Editing a nanobody against a Deinococcus M67 family peptidase

The target is an M67 family peptidase from Deinococcus, or possibly one domain of it: MRDNLWTHALRESPHECVGALGGTWQGQEGHVVTFYPFQNVSPTPETQYLAHPGHFLRALKAMRAEGLELAALYHSHPHGPGQPSLTDTRLAEYPVPYIIADLKSRLLHAYLLPTGERVRLIEAE

The starting nanobody, numbered sequentially like the target, is: QVKLEESGGGLVQAGRSLRLSCAASEHTSGTNFMGWFRQAPGKERESVAVIYIRTDYTSYADSVKGRFTISRDNAKKTLYLQMNSLKPEDTAVYYCAAFIIGRNPTESWGQGTQVTVSS

Computed backbone of the complex, before any changes:
Amino acid sequence: MRDNLWTHALRESPHECVGALGGTWQGQEGHVVTFYPFQNVSPTPETQYLAHPGHFLRALKAMRAEGLELAALYHSHPHGPGQPSLTDTRLAEYPVPYIIADLKSRLLHAYLLPTGERVRLIEAE
Amino acid sequence: QVKLEESGGGLVQAGRSLRLSCAASEHTSGTNFMGWFRQAPGKERESVAVIYIRTDYTSYADSVKGRFTISRDNAKKTLYLQMNSLKPEDTAVYYCAAFIIGRNPTESWGQGTQVTVSS
């Protein structure tokens, strides 16, 4: 699961990757079950991401069919940092956590945007 | 709640054009995507064209690229599909849809408008 996310992020570098995580929620804890990579269709993919809308809608349909919720969106920063940029914060429009895969530090960070609050996401057993 | 109403369908000869309209009866605030979908007899509904509301980025099915154009007019709360160089294979009921993304996404669909392309 994490290995698949890192593989996607490394393969797309120096472009940002983008995708979604499906799972379940227990209160404020998101429990990640599955991973959906998307094509990044941003006109400036080195520093921005935009999910291919067909891929995104297909993933949401698949999650519903499996009884899963949207647990998070993820994207990568090929050159860091692990914190959200001003652009990430301004463009965040979905009420779910955002995971940033920082290729410089090889760390994953999860945030609620636009507030920047750190959150925990847990891989399901 | 967004309510959607399509118009502009009809019978048209191959090679001609049509423009479909989708009027939203309420403000589309909170909608992340809108799009046009179609269903031919005996086939499953398929995506034709989708637009991100915030950025106006558009995505098209391969079968319609270069012939169809999705656009919208915020002032009129209207989504358009310009269909050029129509083919008999484009014959279908066309639907407008709006999507709000979250933990449990929601969908709103219009009633559909028939497009028939004669050879």

Nothing here is measured in a lab: all structures and binding effects are computational predictions.

The first step, N32F in the nanobody's CDR1, gives a large predicted loss. The asparagine hydrogen-bonds to the target's E93 and rests against Y94 in the same loop. Phenylalanine cannot make that bond and needs more room, either of which could explain why the variant has no reliable modelled position on the target. The starting design remains the current lead.

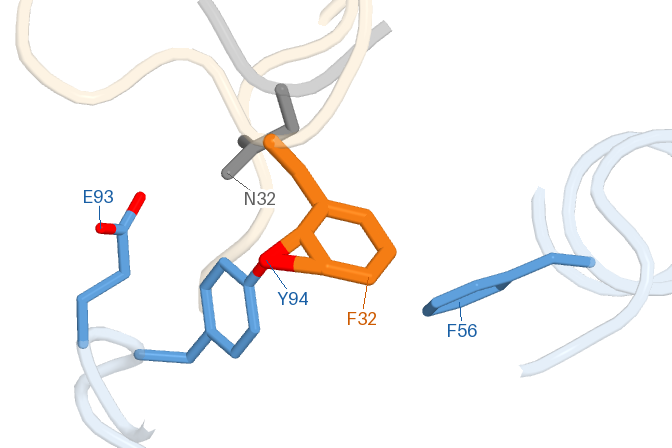
N32F near the target's F56, E93 and Y94, with the old side chain in gray, the new one in orange and target residues in blue. In every panel, a dashed line is a polar contact in that particular model; a bond that most other predictions lack is treated as absent in the text.

R103H, in CDR3, is expected to make a much weaker binder. The arginine lies against the target's W25, while its backbone hydrogen-bonds to the backbone of L70. Histidine is shorter and mostly uncharged, so it may be a poor substitute beside the tryptophan ring. No convincing complex emerges, and the edit is dropped.

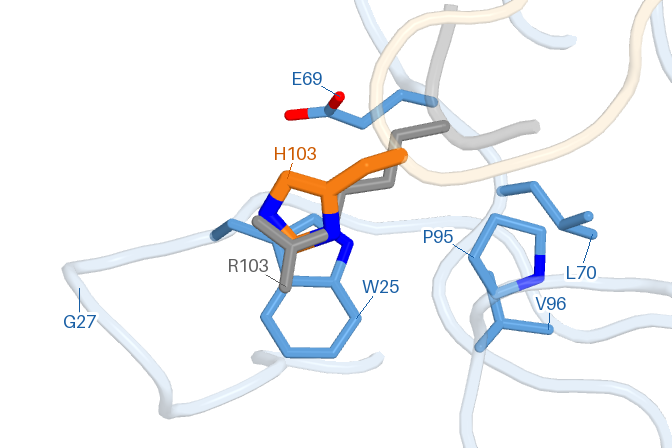
R103H with the target's W25, E69 and L70.

R103F is predicted to be strongly deleterious. Phenylalanine could in principle stack on the target's W25, and it still has the backbone atoms to pair with L70, yet the nanobody's placement becomes uncertain. An aromatic ring alone does not seem to replace arginine here.

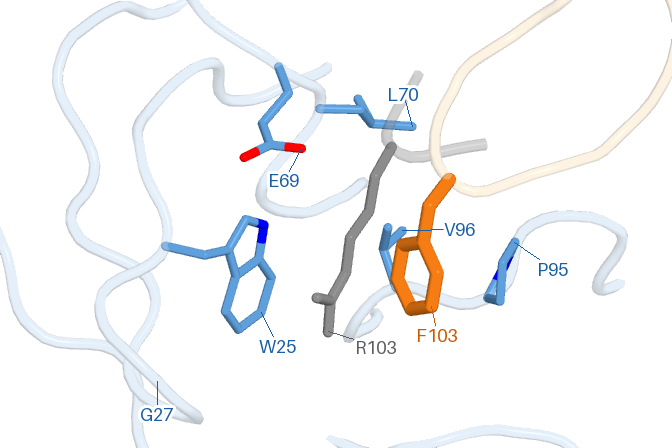
R103F among the target's W25, L70 and P95.

With R103M, the outcome is a large predicted loss, again without a trustworthy binding arrangement. Methionine keeps much of arginine's length and flexibility but has no charged tip. Taken together, the three substitutions suggest that this site depends on arginine's guanidinium group, a flat cation well suited to a tryptophan such as the target's W25. R103 stays.

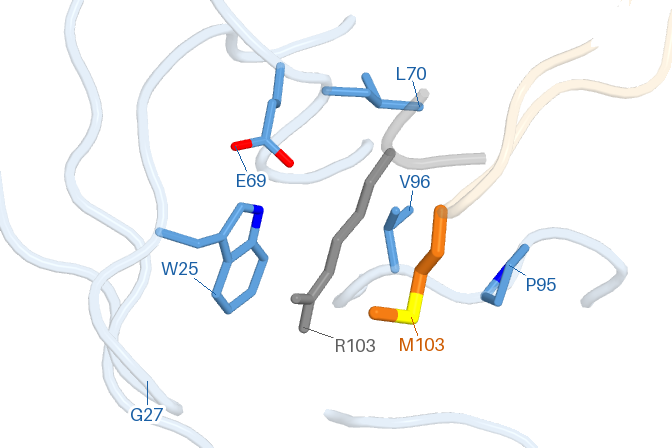
R103M, overlaid on the earlier design's pose, with the target's W25 and L70.

V50T, in CDR2, yields what is expected to be a far weaker binder. The valine touches P53 in a helix of the target. Threonine has nearly the same shape but swaps a methyl for a hydroxyl, and the variant cannot be placed with confidence. The likely lesson is that this contact needs a nonpolar surface, so the edit is discarded.

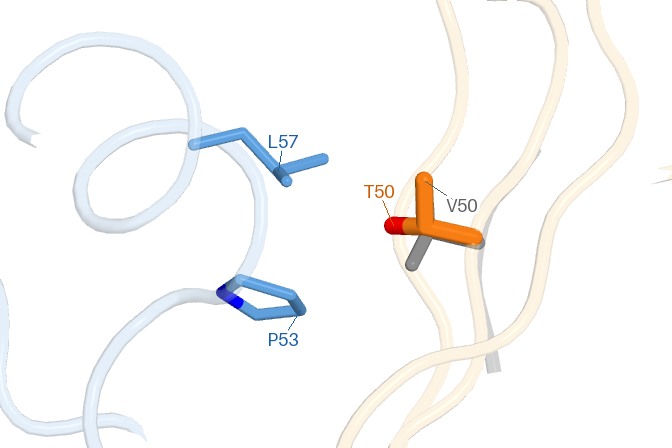
V50T beside the target's P53 and L57.

S59G, further along CDR2, brings a large predicted loss. The serine also sits against the target's P53. Glycine removes that small side chain and loosens the backbone, and either effect may be why no dependable complex is found.

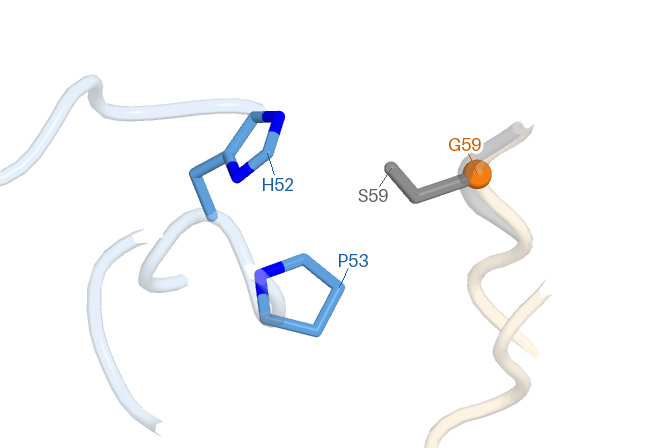
S59G, superimposed on the earlier design's pose, near the target's H52 and P53.

The prediction for S59R is strongly deleterious. A long, charged side chain replaces the serine next to the target's P53, and the binding geometry is left unresolved. Since both removing and enlarging the side chain go badly, serine may be about the right size for this spot. It stays in the current lead.

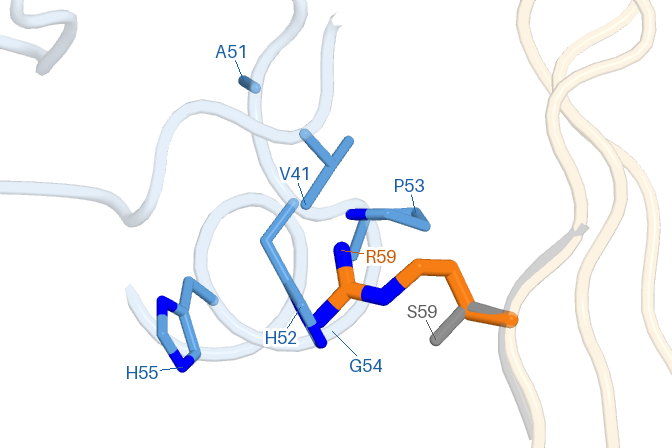
S59R, laid onto the earlier design's pose, with the target's V41, H52, P53 and H55.

Y57S, in CDR2, is expected to produce a much weaker binder. The tyrosine covers V41 and L50, two hydrophobic loop residues of the target. Serine retains a hydroxyl but has no ring to span them, which probably accounts for the lack of a credible complex. The tyrosine is kept.

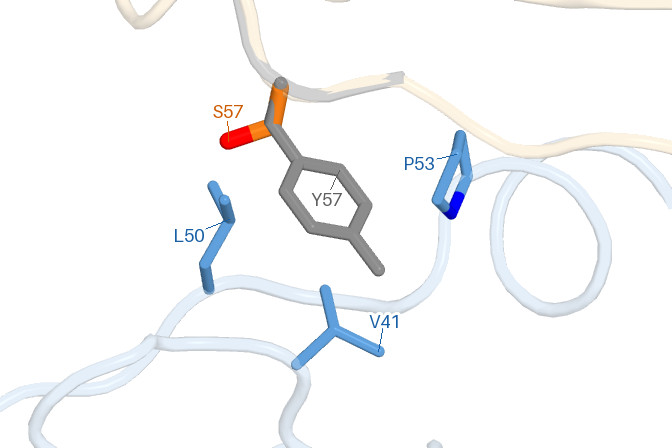
Y57S, overlaid on the earlier design's pose, with the target's V41, L50 and P53.

R54K, another CDR2 edit, is predicted to be deleterious. The arginine hydrogen-bonds to the backbone of the target's L91 and lies along L91 and E93. Lysine preserves the charge, but the variant has no well-defined position on the target. Arginine's longer reach and broader set of hydrogen-bond donors appear to matter, and the current lead is still the starting design.

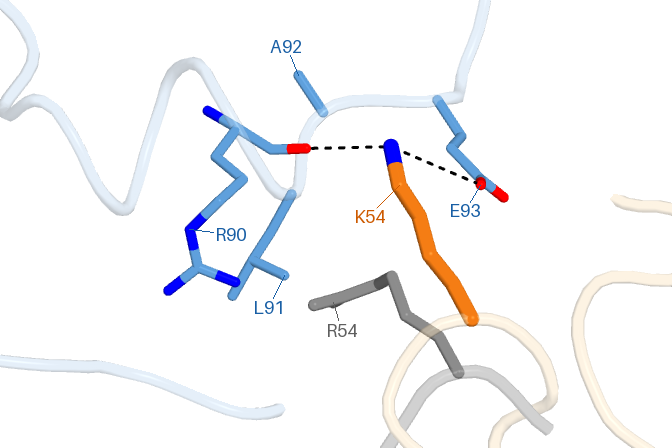
R54K next to the target's R90, L91, A92 and E93.

V50L is a predicted gain. Where valine touches only the target's P53, leucine also reaches L57, one helical turn away. Nearby, the nanobody's Y52 picks up a contact with the target's A51, and its Y57 gains one with P53. Read alongside the threonine result, this suggests a hydrophobic site with room for one more carbon. The variant becomes the current lead.

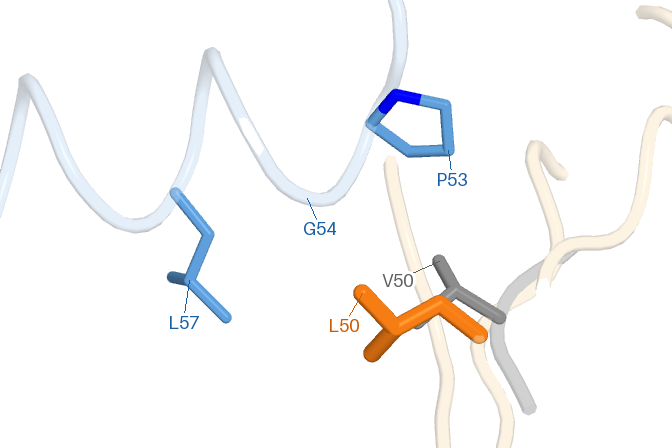
V50L against the target's P53, G54 and L57.

N104R, in CDR3, is expected to give a stronger binder. The asparagine already touches E69 on a strand of the target, and arginine keeps that contact while adding a salt bridge. The neighboring nanobody residue, R103, also gains a hydrogen bond to the target's Q28. Pairing opposite charges is the most direct explanation, and N104R joins V50L in the current lead.

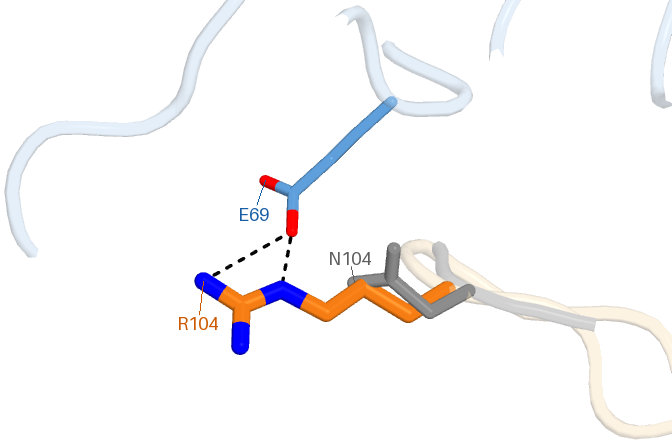
N104R and the target's E69.

G102T, in the same loop, is predicted to be beneficial. Glycine only grazes the target's L70, P95 and V96, whereas threonine settles against P95. The nanobody's I101 also regains a contact with the target's L60 that it has in the starting design. A small branched side chain plausibly fills spare space and may steady CDR3. The edit is carried forward.

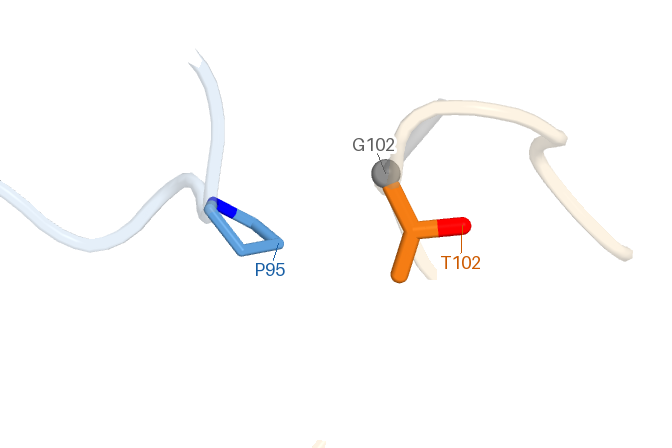
G102T beside the target's P95.

The nanobody edit L50Y comes out as a predicted loss. Tyrosine keeps leucine's contacts with the target's P53 and L57 and adds G54. However, the nanobody's Y52 loses the target's A51 and its Y57 loses P53, the very contacts that arrived with leucine. The larger ring may hold its neighbors away from the surface, so touching more at one position need not help the whole interface. Leucine stays.

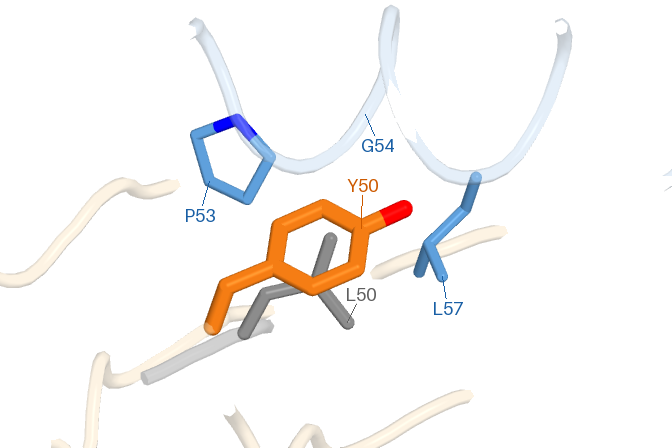
Nanobody edit L50Y with the target's P53, G54 and L57.

S59I is expected to make a weaker binder than the current lead. Isoleucine touches the target's H52 as well as P53, but the nanobody's Y57 again loses contact with P53. The extra bulk may crowd that tyrosine, and serine's hydroxyl is gone too. With glycine and arginine also unfavorable, a small polar residue looks like the best fit, and the edit is set aside.

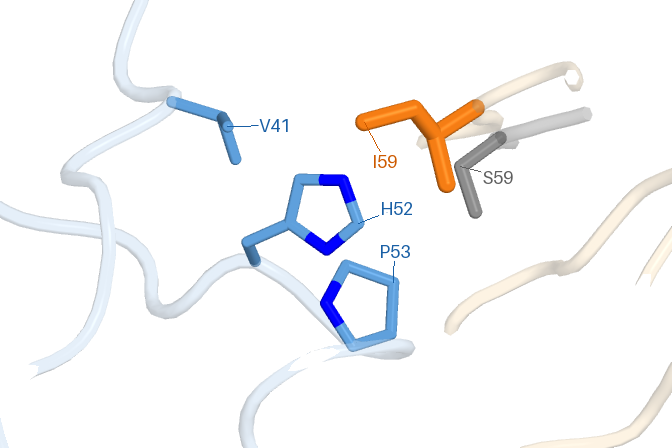
S59I near the target's V41, H52 and P53.

F33I, in CDR1, gives a predicted gain. In the starting design the phenylalanine touches the target's P53, F56 and L57, but in the current lead it touches only L57. Isoleucine contacts both P53 and L57. The more compact hydrophobic side chain may sit better against this helix, which the nanobody's L50 now shares. F33I enters the current lead.

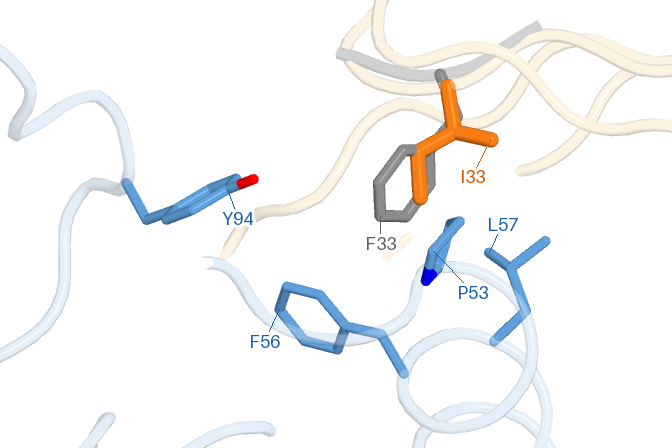
F33I with the target's P53, F56, L57 and Y94.

G30S, also in CDR1, is predicted to be roughly neutral. Neither glycine nor serine makes a lasting contact with the target, so the added hydroxyl seems to have little to contribute. The current lead keeps its glycine.

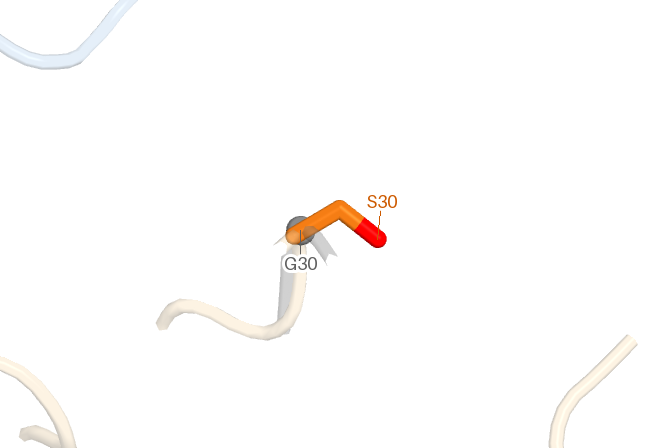
G30S, with no target residue close enough to be drawn.

The best design overall carries F33I, V50L, G102T and N104R. It has a confidently modelled interface and is expected to be a much stronger binder than the starting nanobody.

Its sequence is: QVKLEESGGGLVQAGRSLRLSCAASEHTSGTNIMGWFRQAPGKERESVALIYIRTDYTSYADSVKGRFTISRDNAKKTLYLQMNSLKPEDTAVYYCAAFIITRRPTESWGQGTQVTVSS

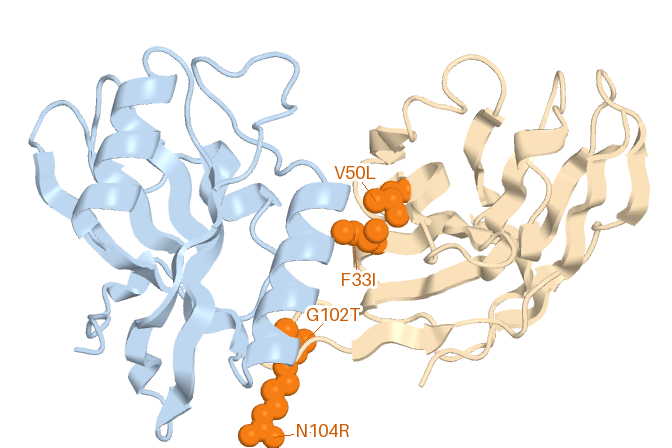
The whole final complex, with the target in pale blue, the nanobody in pale orange and the side chains that differ from the start as orange spheres.

Along the target helix bearing P53, F56, L57 and L60, the predictions favor close hydrophobic packing. Medium-sized aliphatic side chains do best among those tried at nanobody positions 33 and 50, with F99, I101 and P105 covering more of the helix, although those three are untested. In CDR2, Y52 and Y57 lie over the target's V41, L50, A51 and P53, and position 57 appears to need its large side chain. Serine is preferred at 59, where it hydrogen-bonds to the target's H52 in the final model.

Around this patch, the predictions favor specific polar partners. The nanobody's N32 bonds to the target's E93, and its R54 to the backbone of R90 and L91. In CDR3, a small threonine at 102 suits the target's P95, and arginine at 103 lies against W25 while bonding to the backbone of G27 and L70. Arginine at 104 pairs with the target's E69, and the unedited E107 forms a salt bridge with the target's R64.

The predictions argue against a bulky aromatic at nanobody position 32, a polar or oversized residue at 50, a much smaller one at 57, and either removing or enlarging the side chain at 59. They also discourage replacing the arginines at 54 and 103, even with lysine in the case of 54. What they reward is filling small gaps and matching a nearby charge while leaving the neighbors' contacts intact.